Engineer: The target is a DUF7661 domain-containing protein, or possibly one domain of it: MRFDIYRRLQLDIEREAGQWAVYQSVAGKRVRAGEIVIPADVAEDELAAYLDDLYHEMARPGDSVTRVA

The starting binder is a nanobody: QVQLVESGGGLVQPGGSLRLSCAASGFSFKYWAMNWVRQPPGKGLEWVSGISLDGDETTYADSVEGRFTIIRDNDKKMVYLQMTSLKTEDTAVYYCAKDRTGGLRINRDPGNFYSEGQGTQVTVSS

What is the site like?

Analyst: Its helical part offers the target's Ala49, Tyr50 and Leu54 for nonpolar packing, among the polar Glu46, Asp53, His56 and Glu57. Its loop part comprises Glu35, Val37, Pro39, Asp41, Val42 and Ala43. Numbering is sequential along each chain, with no antibody scheme. All structures and effects here are predictions, and real binding may differ. The starting nanobody has no reliable placement on the target.

Engineer: What does S28L do, in the binder's CDR1 loop?

Analyst: It is predicted to boost binding and becomes the best design so far. The binder now settles into place, with Leu28 against the target's Ala49 and Tyr50 and its backbone hydrogen-bonded to Asp53. Leucine probably supplies a nonpolar surface that serine lacks.

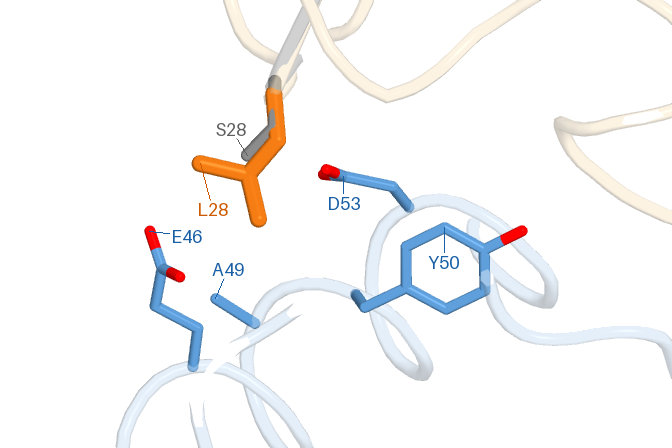
S28L is shown with target Glu46, Ala49, Tyr50 and Asp53, the old side chain in gray, the new in orange and the target's residues in blue. Only one of the repeated predictions is pictured each time, with dashes for its possible hydrogen bonds; a bond that most other predictions lack is treated as absent in the text.

Engineer: And K98S, at the base of CDR3?

Analyst: Predicted affinity decreases sharply, so Lys98 stays. The lysine hydrogen-bonds to the backbone of target Asp53, and with serine the binder has no dependable placement. Serine is presumably too short to reach that partner, and it removes a positive charge near an acidic surface.

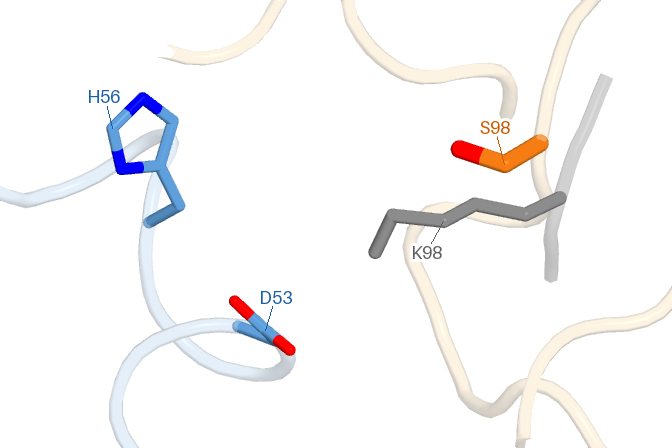
K98S is shown with target Asp53 and His56.

Engineer: What about L104D with R108E, both in CDR3?

Analyst: Predicted affinity is about the same, and the pair is not kept. Binder Leu104 rests on the target's Val37 and Pro39, whereas aspartate only grazes Pro39. Position 108 has no stable contact either way. The leucine's packing appears dispensable.

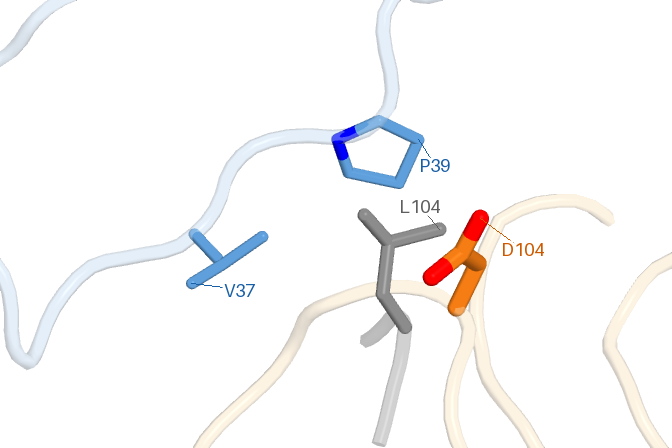
L104D is shown with target Val37 and Pro39.

Engineer: How does L53N, in CDR2, fare?

Analyst: It is computed to be unfavorable and is dropped. Binder Leu53 lies against target Pro39, while asparagine makes no lasting contact. A shorter, polar side chain is probably a poorer match for the nonpolar proline ring.

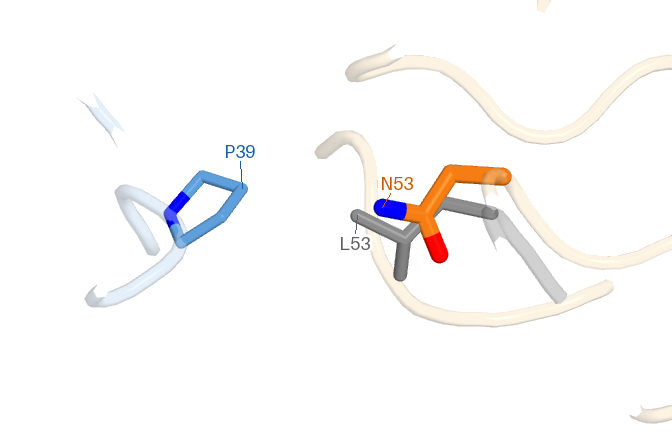
L53N is shown with target Pro39.

Engineer: Suppose L53N comes with W32F in CDR1 and G111E in CDR3.

Analyst: The calculation finds little difference from the best design so far, which stands. Binder Phe32 covers the target's Tyr50, Asp53 and Leu54 as tryptophan does, Asn53 only brushes Pro39, and position 111 has no steady partner in either form. Since L53N alone is unfavorable, one or both companions may offset it.

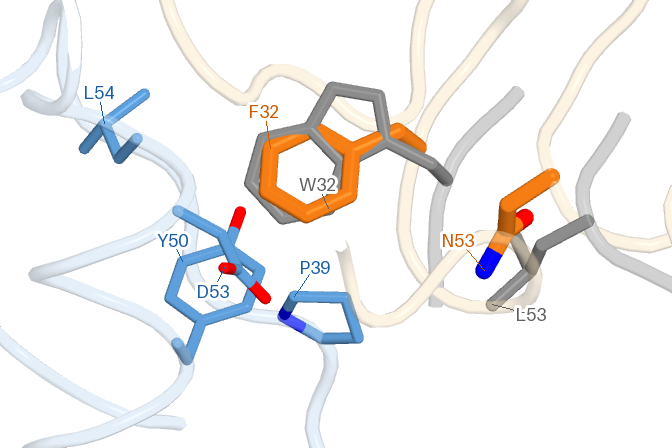
W32F and L53N are shown with target Pro39, Tyr50, Asp53 and Leu54.

Engineer: What happens with F27R in CDR1, plus T101L and L104I in CDR3?

Analyst: This mutant is predicted to diminish binding and is set aside. Beforehand, binder Phe27 leans on target Asp53, Thr101 skims Glu35 and Leu54, and Leu104 meets Val37 and Pro39. Afterward the binder's position is uncertain, and the loss cannot be assigned to one mutation.

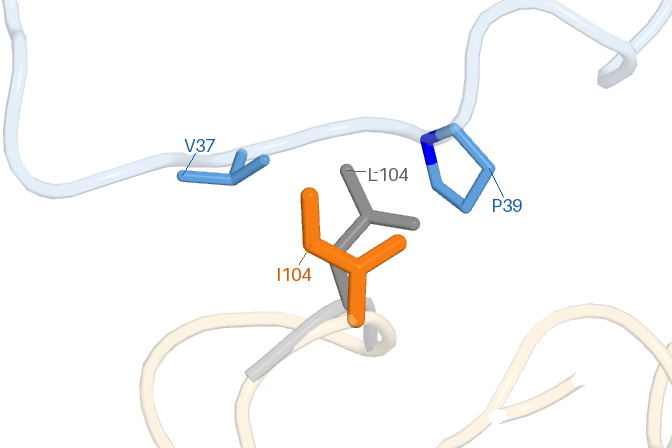
L104I is shown with target Val37 and Pro39.

Engineer: And L28R together with W32F?

Analyst: Predicted binding is essentially unchanged, so neither is adopted. Binder Arg28 gives up the packing on target Ala49 and Tyr50, but keeps the backbone hydrogen bond to Asp53 and adds a salt bridge to it. Phe32 retains tryptophan's partners, and binder Gly103 gains a backbone-to-backbone hydrogen bond with target Val37. The polar gains may balance the lost packing.

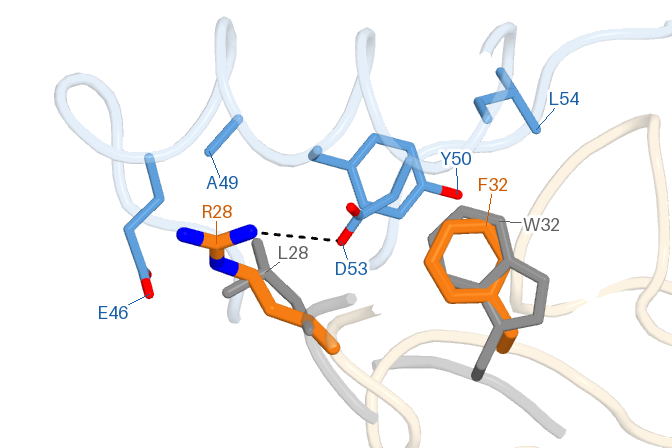
L28R and W32F are shown with target Ala49, Tyr50, Asp53 and Leu54.

Engineer: What about L28T and W32F, with G102I in CDR3?

Analyst: The calculation disfavors the combination, and it is not kept. No clear docking remains, so the contacts of binder Leu28 and Trp32 with the target helix are in doubt, as is Gly102's light touch on Tyr50 and Leu54. W32F is tolerated in other mutants, which points toward the smaller Thr28 or the bulkier Ile102.

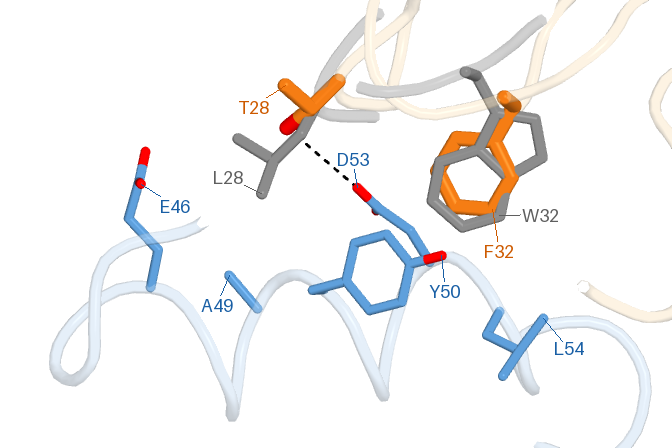
L28T and W32F are shown with target Ala49, Tyr50, Asp53 and Leu54.

Engineer: What does W32K do on its own?

Analyst: It is computed to be strongly unfavorable and is discarded. Binder Trp32 spans the target's Tyr50, Asp53 and Leu54, and with lysine the complex has no reliable arrangement. Despite the nearby acid, this patch seems to suit an aromatic face much better than a flexible, charged chain.

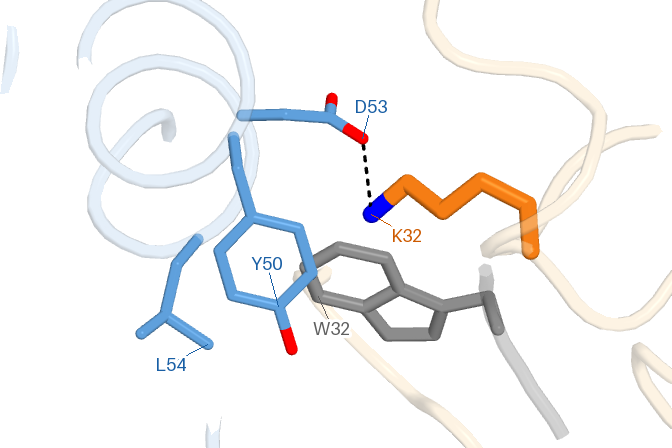
W32K is shown with target Tyr50, Asp53 and Leu54.

Engineer: How about F27Y, L28Y and T101L?

Analyst: Predicted affinity decreases steeply, and none carries forward. The binder loses its defined position, in which Phe27 meets target Asp53, Leu28 meets Ala49 and Tyr50, and Thr101 grazes Glu35 and Leu54. All three side chains grow, so crowding is plausible, though no single mutation is isolated.

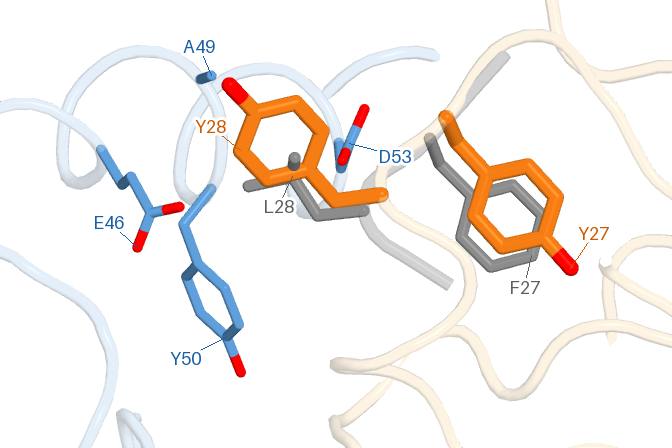
F27Y and L28Y are shown with target Glu46, Ala49, Tyr50 and Asp53.

Engineer: And F27I, with G103T and Y114T in CDR3?

Analyst: These are predicted to diminish binding greatly and are left out. In the best design so far, binder Phe27 sits on target Asp53, the Gly103 backbone hydrogen-bonds to Tyr50, and Tyr114 lies against His56 and Glu57. The mutant cannot be placed with confidence. Losing either ring could matter, as could restricting the flexible glycine backbone.

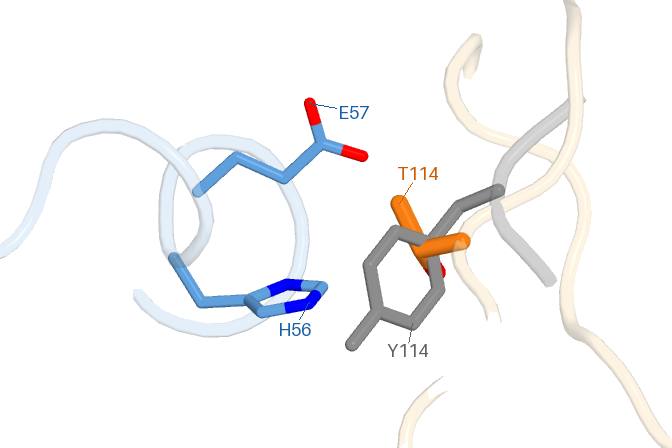
Y114T is shown with target His56 and Glu57.

Engineer: What comes of W32F with R105E and F113L in CDR3?

Analyst: Predicted affinity increases, and all three join S28L in the best design so far. Binder Phe32 keeps the packing on target Tyr50, Asp53 and Leu54, while positions 105 and 113 have no stable contact before or after. Elsewhere, binder Lys98 gains a hydrogen bond to target His56. The loops may settle a little differently, but no one mutation can take the credit.

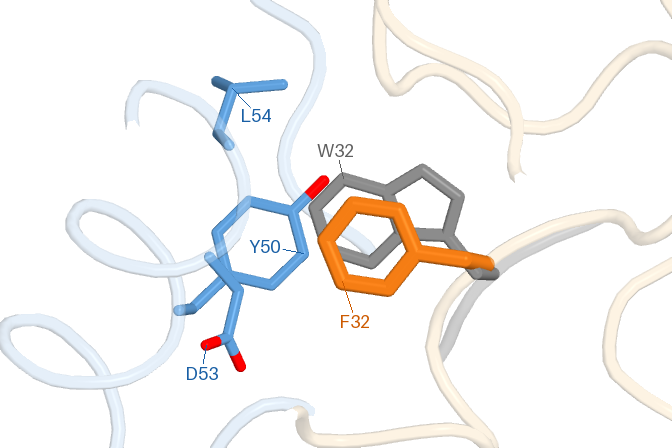
W32F is shown with target Tyr50, Asp53 and Leu54.

Engineer: How does L53N behave in this background?

Analyst: It is again disfavored by the calculation, so the leucine stays. Binder Leu53's packing on target Pro39 dwindles to a glancing contact with asparagine. The same result in two backgrounds supports a preference for a nonpolar side chain here.

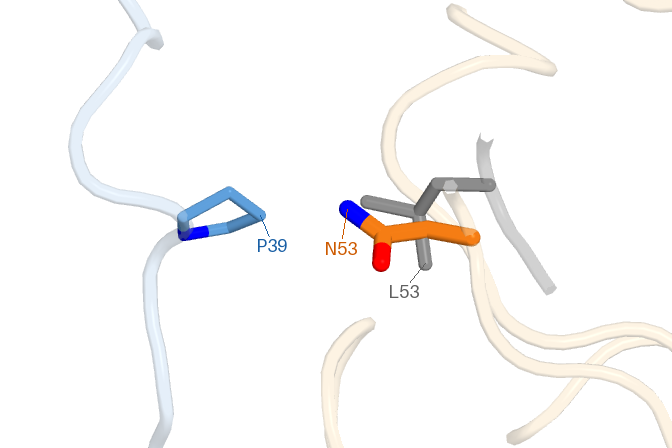
L53N is shown with target Pro39.

Engineer: What about F27L and Y31Q, both in CDR1?

Analyst: The pair is computed to be highly unfavorable and is dropped. Binder Tyr31 nestles among the target's Pro39, Asp41, Val42, Glu46 and Tyr50, hydrogen-bonding to Glu46 and the Asp41 backbone. The mutant has no trustworthy placement. Glutamine probably cannot replace both ring and hydroxyl, although losing Phe27's ring against target Asp53 may also contribute.

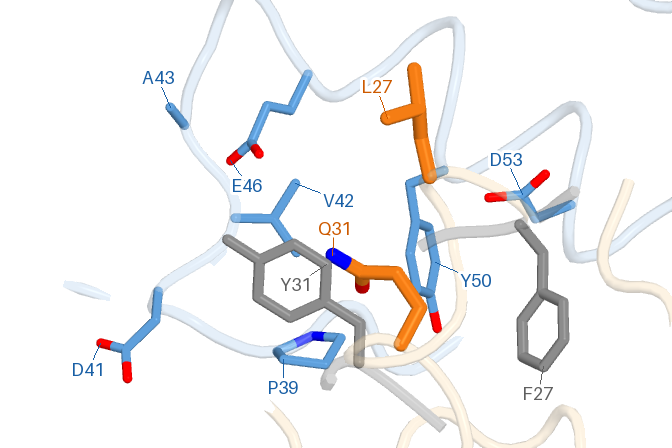
F27L and Y31Q, laid onto the earlier design's pose, are shown with target Pro39, Asp41, Val42, Glu46, Tyr50 and Asp53.

Engineer: And N112Y, in CDR3?

Analyst: It is computed to be roughly neutral and is not adopted. Neither asparagine nor tyrosine engages the target consistently, so the added ring apparently finds nothing to rest on.

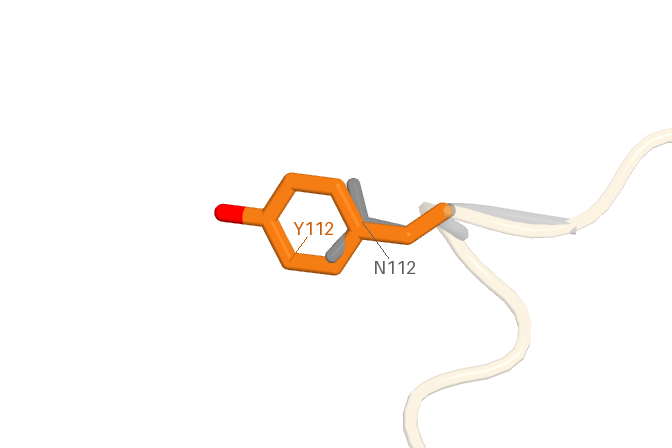
N112Y is shown with no target residue close enough to draw.

Engineer: What happens with D56S in CDR2, plus L104D?

Analyst: The calculation favors this mutant, making it the best design so far. Binder position 56 has no steady contact either way, Asp104 gives up leucine's packing on target Val37 and Pro39, and binder Tyr31 also loses its contact with Pro39. These contacts do not explain the gain. L104D also appears in a neutral pair, which hints at D56S, but the backgrounds differ.

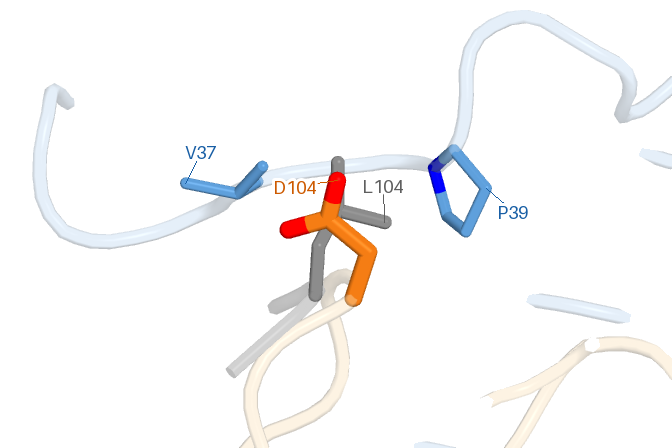
L104D is shown with target Val37 and Pro39.

Engineer: How does L28W fare?

Analyst: It is predicted to diminish binding severely, so Leu28 remains. Leucine fits against target Ala49 and Tyr50 with its backbone bonded to Asp53, whereas tryptophan leaves the binder without a settled position. Both are hydrophobic, so the large indole may simply not fit.

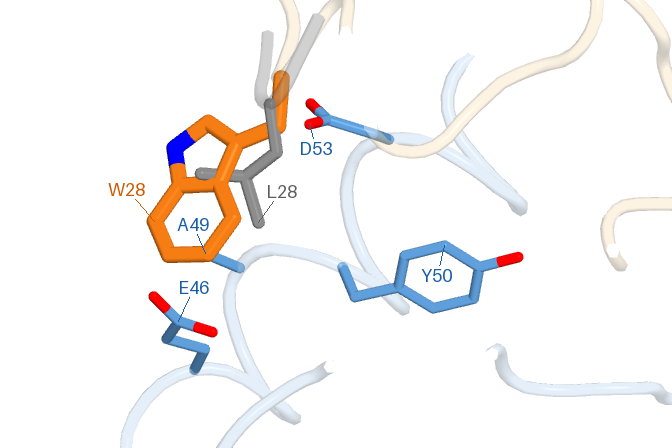
L28W is shown with target Glu46, Ala49, Tyr50 and Asp53.

Engineer: And A33V, in CDR1?

Analyst: It is computed to be favorable and is kept. Neither alanine nor valine holds a contact with the target, so the interface offers no direct explanation. Valine might brace the loop carrying the binder's Tyr31 and Phe32, but that is conjecture.

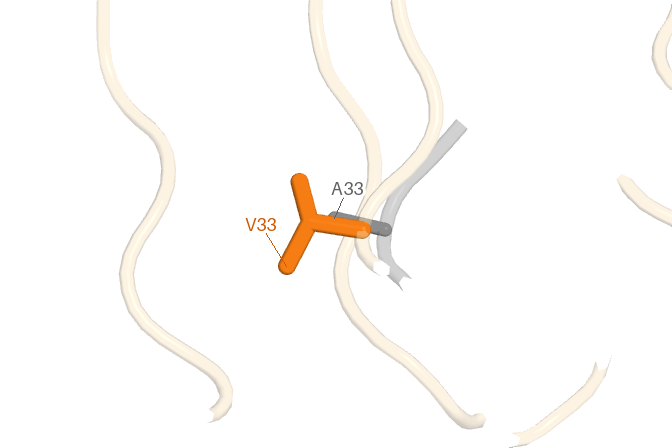
A33V is shown with no target residue close enough to draw.

Engineer: Which design comes out best overall?

Analyst: The one carrying S28L, W32F, A33V, D56S, L104D, R105E and F113L. It is predicted to bind far better than the start, with a confidently modelled interface: QVQLVESGGGLVQPGGSLRLSCAASGFLFKYFVMNWVRQPPGKGLEWVSGISLDGSETTYADSVEGRFTIIRDNDKKMVYLQMTSLKTEDTAVYYCAKDRTGGDEINRDPGNLYSEGQGTQVTVSS

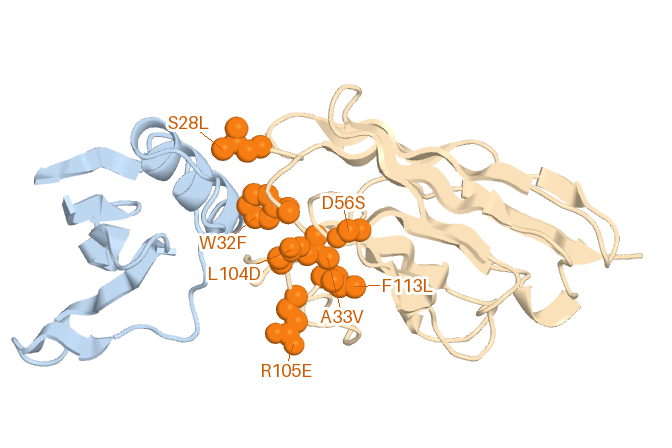
The final complex is shown with the target in pale blue, the binder in pale orange and the side chains that differ from the start as orange spheres.

Engineer: What does this target want from a binder?

Analyst: The predictions favor a CDR1 that packs around the target's Tyr50 and Asp53. Binder position 28 suits leucine against Ala49 and Tyr50, though arginine is tolerated alongside W32F. Position 32 suits an aromatic ring over Tyr50, Asp53 and Leu54. Phe27 rests on Asp53, and Tyr31 links the target's loop and helix through hydrogen bonds to Asp41 and Glu46. In CDR2, a nonpolar Leu53 is favored against target Pro39.

In CDR3, the long Lys98 hydrogen-bonds to the target's Asp53 backbone and His56, Arg100 forms a salt bridge with Glu57, and the Gly103 backbone bonds to Val37 and Tyr50. Binder Tyr114 covers His56 and Glu57, with Val2 also meeting His56. The case for keeping Phe27, Tyr31, Gly103 and Tyr114 comes from combined mutations, and that for Val2 and Arg100 from contacts alone.

The predictions argue against serine or tryptophan at binder position 28, lysine at 32, asparagine at 53 and serine at 98. They leave more freedom at 104 and 112, and they favor valine over alanine at 33, just outside the contact surface.